Interviewer: The target is the putative O-phosphotransferase Rv2636 from Mycobacterium tuberculosis.

Its sequence is: MINPTRARRMRYRLAAMAGMPEGKLILLNGGSSAGKTSLALAFQDLAAECWMHIGIDLFWFALPPEQLDLARVRPEYYTWDSAVEADGLEWFTVHPGPILDLAMHSRYRAIRAYLDNGMNVIADDVIWTREWLVDALRVFEGCRVWMVGVHVSDEEGARRELERGDRHPGWNRGSARAAHADAEYDFELDTTATPVHELARELHESYQACPYPMAFNRLRKRFLS

The starting minibinder is: SVEEILAQVDRIGGVRVGLRLIDQGLAVTEIMERVVELTKDPREKAILEELVRIEREEEEAER

Folding the sequences together gives this model.
Amino acid sequence: MINPTRARRMRYRLAAMAGMPEGKLILLNGGSSAGKTSLALAFQDLAAECWMHIGIDLFWFALPPEQLDLARVRPEYYTWDSAVEADGLEWFTVHPGPILDLAMHSRYRAIRAYLDNGMNVIADDVIWTREWLVDALRVFEGCRVWMVGVHVSDEEGARRELERGDRHPGWNRGSARAAHADAEYDFELDTTATPVHELARELHESYQACPYPMAFNRLRKRFLS
Amino acid sequence: SVEEILAQVDRIGGVRVGLRLIDQGLAVTEIMERVVELTKDPREKAILEELVRIEREEEEAER
Repeated sequence: MINPTRARRMRYRLAAMAGMPEGKLILLNGGSSAGKTSLALAFQDLAAECWMHIGIDLFWFALPPEQLDLARVRPEYYTWDSAVEADGLEWFTVHPGPILDLAMHSRYRAIRAYLDNGMNVIADDVIWTREWLVDALRVFEGCRVWMVGVHVSDEEGARRELERGDRHPGWNRGSARAAHADAEYDFELDTTATPVHELARELHESYQACPYPMAFNRLRKRFLS
Repeated sequence: SVEEILAQVDRIGGVRVGLRLIDQGLAVTEIMERVVELTKDPREKAILEELVRIEREEEEAER
């Protein structure tokens, strides 16, 4: 066993020489209303070291609010589809336009800049498209990324949407299908019935027990080979 | 164990094996020299050789 100070110095050197940023990324991927933001905030409170919370909403809602209005179709930002399914629940899915795509791809580069400087990031995400996933795989090359699936039952997700009242019905179901469609995870968490603080403890323990996450390596082999 | 981690070199590369050994407190310089020997990728091998060289020099300076 080597002492902790020497180990930290050696790790920094090896990571720097290999072009592997010292900053760590926990990427929480899942549908809207799955509880990702609450989970990220609870993880921040638990962790001894600093984790910066940088979520998709920080970038999405930095776009002009009038252009995001569902009452008016703005194809350069996004379009959508919706339906009522056989079980009576709705789904609503987003098709990004070029302006939204530019903002979403750019956010991965913004996160990478923090990792390059040694900042740890916990990011809640809805990876709406395969193209976003592929870009994240490229942008975070050399980074330690824990790919974490965050799930909620369709019934509970719909209930949370109704209580919020600020989203189109079916946004949870649609975004969850899109976000999980191509994903592979290091671990998965279900927010349906488990308190967020318990899940944050579970995430923290899982992250500590898994110093070398492999989900991104598997995804790279699948999509970038 | 050290041997289980070293067995991963061909699968994940010497640099990631080195990082794993370091994070588990197992990266004594002799073990890192074994990672160099097992690493086939020339770029990673050169990085690991430089790391070992620096560690050996610091060990000598601390004596």

Designer: The structures are computed, so every effect on binding is a prediction, not a measurement.

Interviewer: What happens with the binder mutation Asp23→Trp?

Designer: Asp23, in helix 2, forms a salt bridge with target Arg11 and a hydrogen bond to Tyr212. The calculation disfavors tryptophan, so aspartate stays. The mutant cannot be placed reliably, though losing the charge pair is a plausible cost.

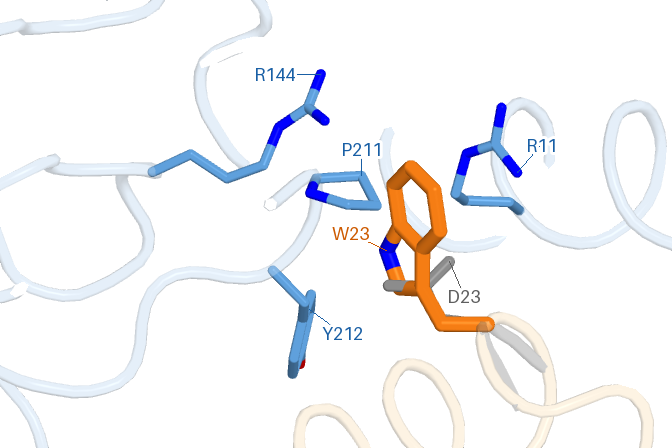
Asp23→Trp near target Arg11 and Tyr212, with the old side chain gray, the new one orange and target residues blue. Dashes in these pictures mark polar contacts in a single prediction; a bond that most other predictions lack is treated as absent in the text.

Interviewer: And Leu19→Tyr with Arg43→Trp?

Designer: Leu19, in helix 2, rests against target Arg11, Leu14 and Met20, while Arg43, in helix 4, hydrogen-bonds to the backbone of target Ala18. The pair is predicted to weaken binding and is dropped. Tyrosine hydrogen-bonds to the target backbone at Ala15 and Gly19 but leaves Met20, and tryptophan merely touches Ala18. Either mutation could be responsible.

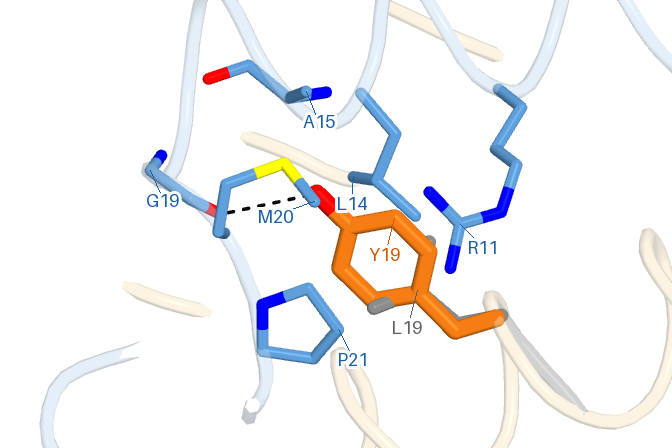
Leu19→Tyr beside target Arg11, Leu14, Ala15 and Met20.

Interviewer: What about the binder's Arg11→Glu?

Designer: This helix 1 arginine only grazes target Met214. Glutamate is slightly favored by the calculation and enters the baseline. It sits more fully against Met214, and its charge may better suit nearby target Arg218 and Lys221.

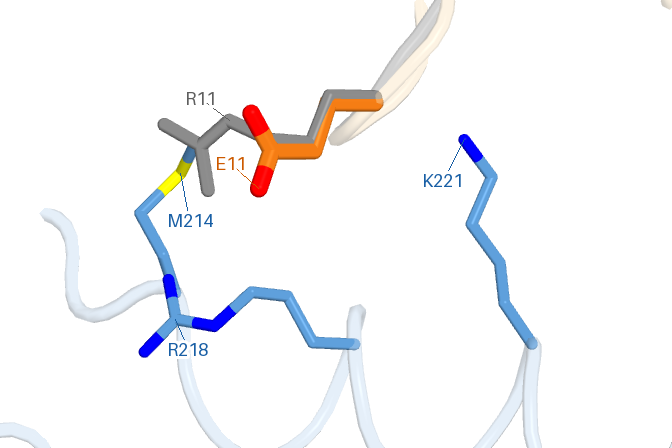
Binder Arg11→Glu near target Met214, Arg218 and Lys221.

Interviewer: How does Ile22→Leu compare?

Designer: Ile22, in helix 2, contacts target Ala7, Met10 and Arg11. Predicted binding hardly moves, so isoleucine stays. Leucine loses Ala7 but holds the others, suggesting some tolerance for a different hydrophobic shape.

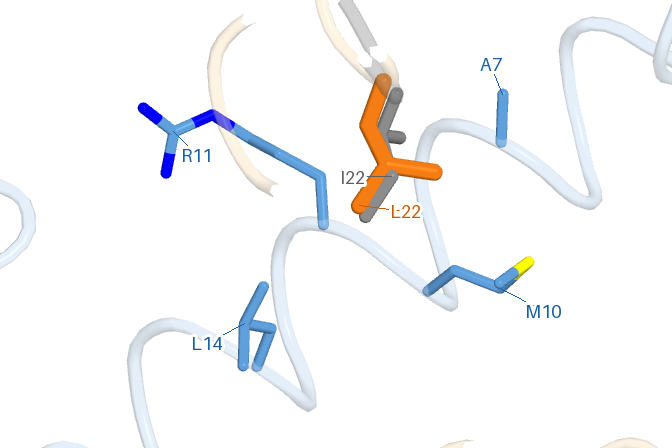
Ile22→Leu among target Ala7, Met10, Arg11 and Leu14.

Interviewer: What comes of Arg20→Ala with Leu51→Phe?

Designer: Arg20, in helix 2, leans on target Tyr212, and Leu51, in helix 4, meets target Met10, Leu14 and Met17. The calculation has no real preference, and the baseline stands. Alanine still touches Tyr212 and hydrogen-bonds to it through the binder backbone, while phenylalanine adds target Arg13. Both may be tolerated, or their effects may cancel.

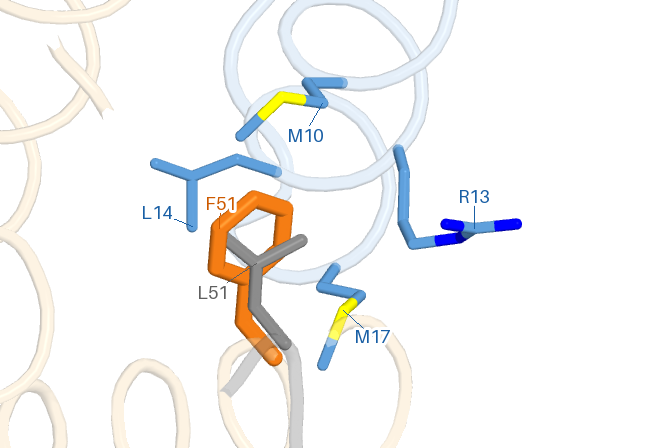
Leu51→Phe facing target Met10, Arg13, Leu14 and Met17.

Interviewer: And the step pairing Arg16→Phe with Ile54→Met?

Designer: Arg16, in helix 2, touches target Met20, and Ile54, in helix 4, touches target Arg13. Together the mutations are predicted to strengthen binding greatly, and both join the baseline. Phenylalanine lies against target Arg144, Tyr212 and Pro213, while methionine stays on Arg13. An aromatic ring plausibly suits those flat groups and avoids placing positive charge beside Arg144, but this step alone cannot apportion the credit.

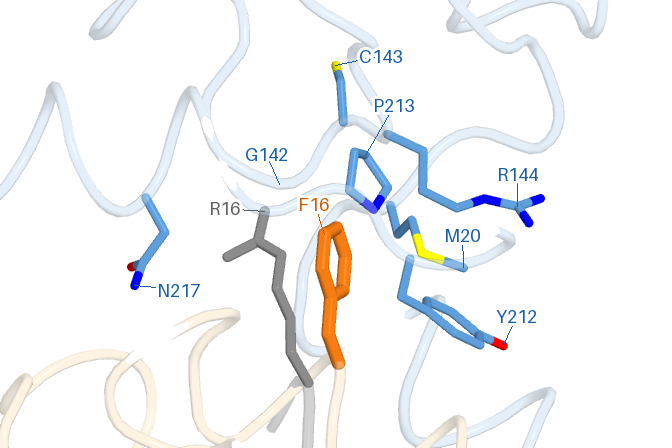
Arg16→Phe with target Met20, Arg144, Tyr212 and Pro213.

Interviewer: What do Glu11→Ser and Glu58→His do together?

Designer: Glu11 now forms a salt bridge with target Arg218, and its backbone hydrogen-bonds to Asn217. Glu58, in helix 4, pairs with target Arg9 and Arg13. The calculation strongly disfavors the combination, so both glutamates remain. Serine keeps the backbone bond and histidine hydrogen-bonds to Arg9, but the salt bridges disappear. Lost charge pairing at either or both positions is the likely cause.

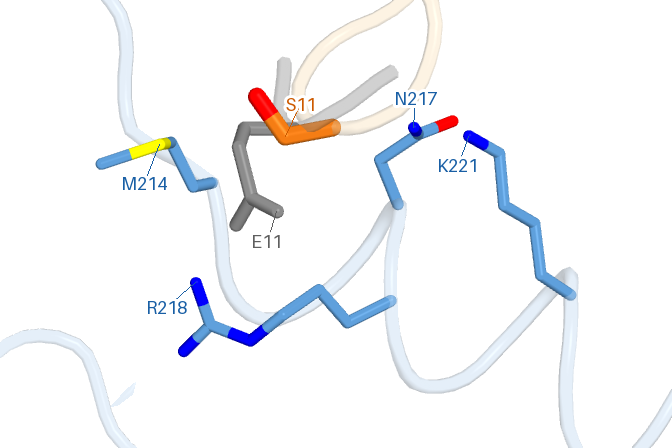
Glu11→Ser near target Met214, Asn217 and Arg218.

Interviewer: What about Leu51→Phe alone?

Designer: In this baseline, Leu51 contacts target Leu14 and Met17. Predicted binding is essentially unchanged, and leucine is retained. The ring also reaches target Met10 and Arg13, but binder Val15 loses target Leu14 and binder Phe16 loses Pro213, perhaps offsetting the gain.

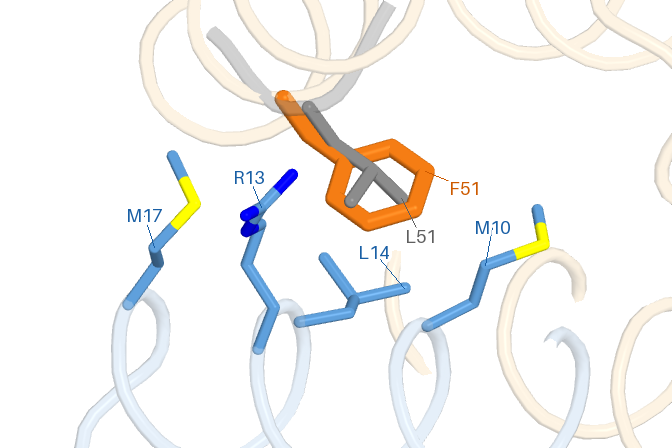
Leu51→Phe beside target Met10, Arg13, Leu14 and Met17.

Interviewer: How does Phe16→Met fare?

Designer: Phe16 spans target Arg144, Tyr212 and Pro213. Methionine is predicted to weaken binding sharply and is discarded. It retains only Arg144, suggesting that a flexible chain cannot cover this patch as a broad ring does.

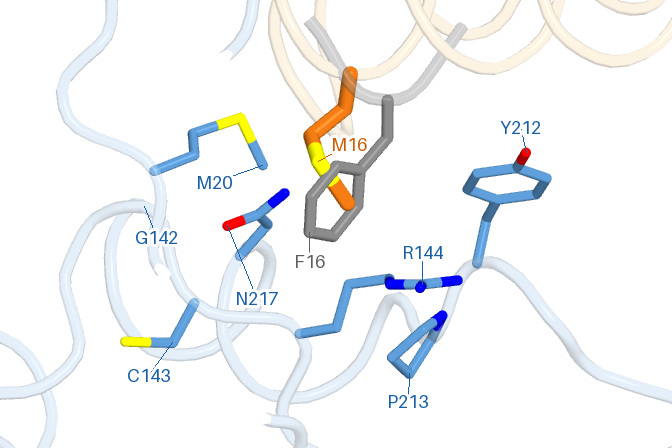
Phe16→Met near target Arg144, Tyr212 and Pro213.

Interviewer: And Gly25→Met?

Designer: Gly25 sits in a loop, sharing a backbone-to-backbone hydrogen bond with target Ile2. The mutation is disfavored by the calculation, so glycine stays. Methionine preserves that bond and touches target Met1, Ile2, Pro4 and Ala7, yet contacts elsewhere go, including binder Glu58's salt bridge to target Arg9. The added bulk may shift how the binder sits.

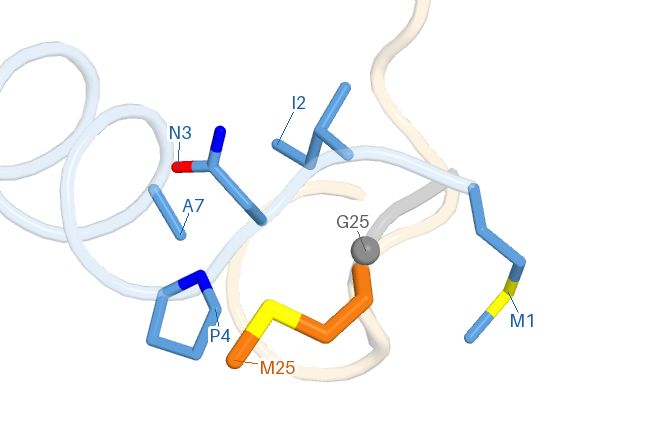
Gly25→Met alongside target Met1, Ile2, Pro4 and Ala7.

Interviewer: What follows from Glu55→Met?

Designer: Glu55, in helix 4, makes salt bridges with target Arg6 and Arg13 and touches Met10. The calculation rates the mutant about level with the baseline, which is kept. Methionine holds only Met10, but binder Glu62 picks up target Arg6, possibly compensating.

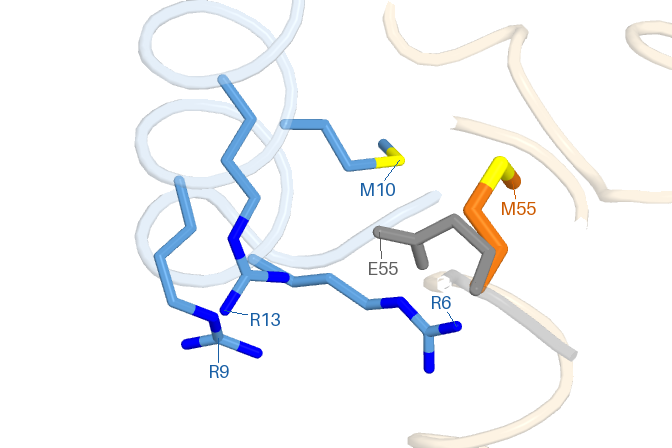
Glu55→Met facing target Arg6, Arg9, Met10 and Arg13.

Interviewer: What about reverting with Met54→Ile?

Designer: Met54 rests on target Arg13. The reversion makes little difference to predicted binding, and methionine remains. Isoleucine touches the same arginine. This points to Arg16→Phe as the source of the earlier paired gain.

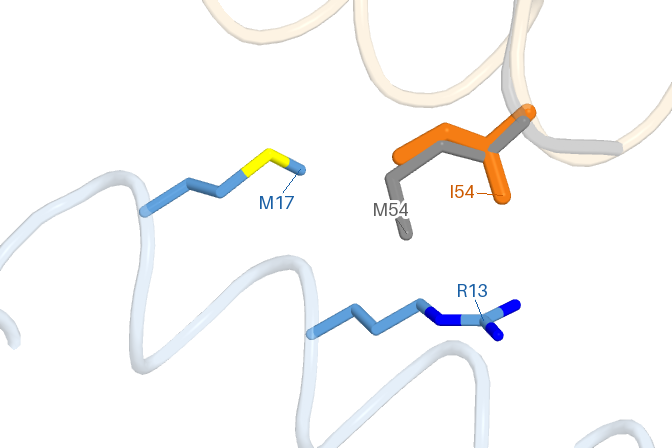
Met54→Ile beside target Arg13 and Met17.

Interviewer: And Phe16→Leu?

Designer: The ring contacts target Arg144, Tyr212 and Pro213. Leucine is heavily disfavored by the calculation, so phenylalanine stays. Leucine only brushes target Met20, Tyr212, Pro213 and Asn217. Taken with the methionine result, this suggests that the site needs a ring's size and flatness as well as hydrophobicity.

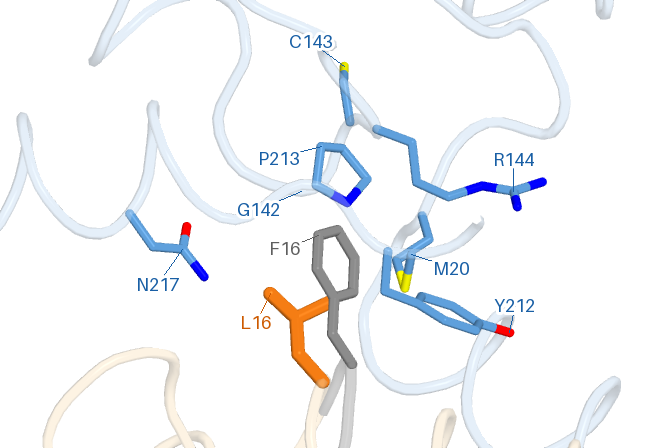
Phe16→Leu with target Met20, Arg144, Tyr212 and Pro213.

Interviewer: What does Leu48→Phe do?

Designer: Leu48, in helix 4, sits against target Leu14. The mutation is predicted to weaken binding greatly and is not kept. Phenylalanine still touches Leu14, but binder Val15 loses that contact, and the backbone bonds to target Asn217 rearrange. Crowding is possible, though the contacts don't fully explain so large an effect.

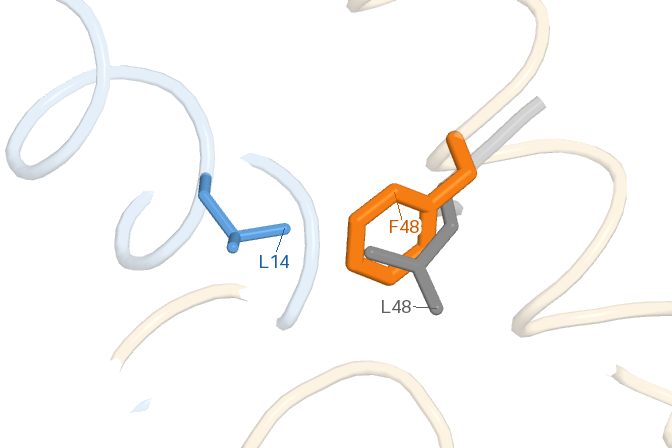
Leu48→Phe next to target Leu14.

Interviewer: How about Glu11→Asp?

Designer: Glu11 has its salt bridge to target Arg218 and its backbone bond to Asn217. Aspartate is predicted to strengthen binding and enters the baseline. It keeps both interactions and adds contact with target Met214, so the shorter acid may fit more snugly.

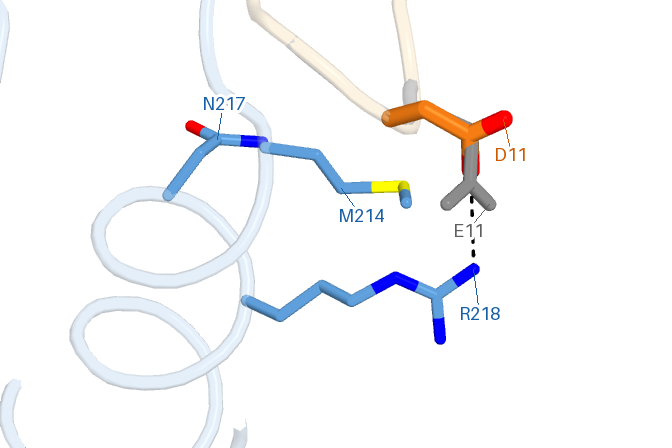
Glu11→Asp near target Met214, Asn217 and Arg218.

Interviewer: Which design comes out best overall?

Designer: The one carrying Arg11→Asp, Arg16→Phe and Ile54→Met. The calculation strongly favors it over the start, and its interface is modeled with confidence.

Its sequence is: SVEEILAQVDDIGGVFVGLRLIDQGLAVTEIMERVVELTKDPREKAILEELVRMEREEEEAER

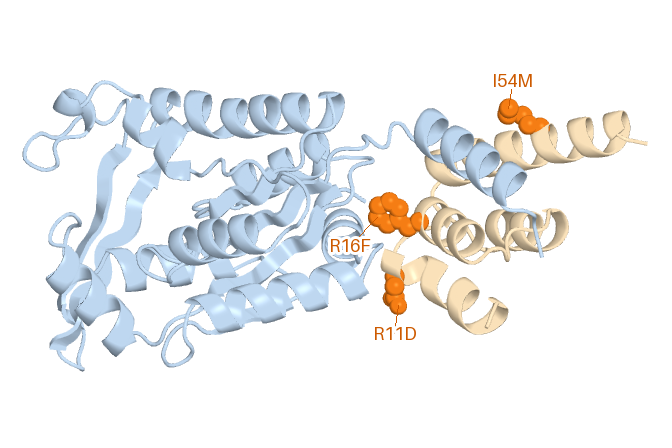
The final complex, with the target pale blue, the binder pale orange and side chains that differ from the start as orange spheres.

Interviewer: So what does this target want from a binder?

Designer: Most clearly, the predictions favor phenylalanine at binder position 16, against target Arg144, Tyr212 and Pro213. They also favor an acid at binder position 11, preferably aspartate, paired with target Arg218.

The favored design meets other target arginines with acids too: binder Asp23 faces Arg11, while binder Glu55, Glu58 and Glu59 face Arg6, Arg9 and Arg13. Glu55 appears replaceable, and Glu58 is never changed alone. Binder Val15, Leu19, Leu48 and Leu51 supply hydrophobic packing around target Leu14, with some freedom nearby at binder positions 22, 51 and 54.

The predictions argue against methionine or leucine at binder position 16, tryptophan at 23, methionine in place of Gly25 and phenylalanine at 48. They also disfavor putting large aromatics at 19 and 43 together, or removing the acids at 11 and 58 together.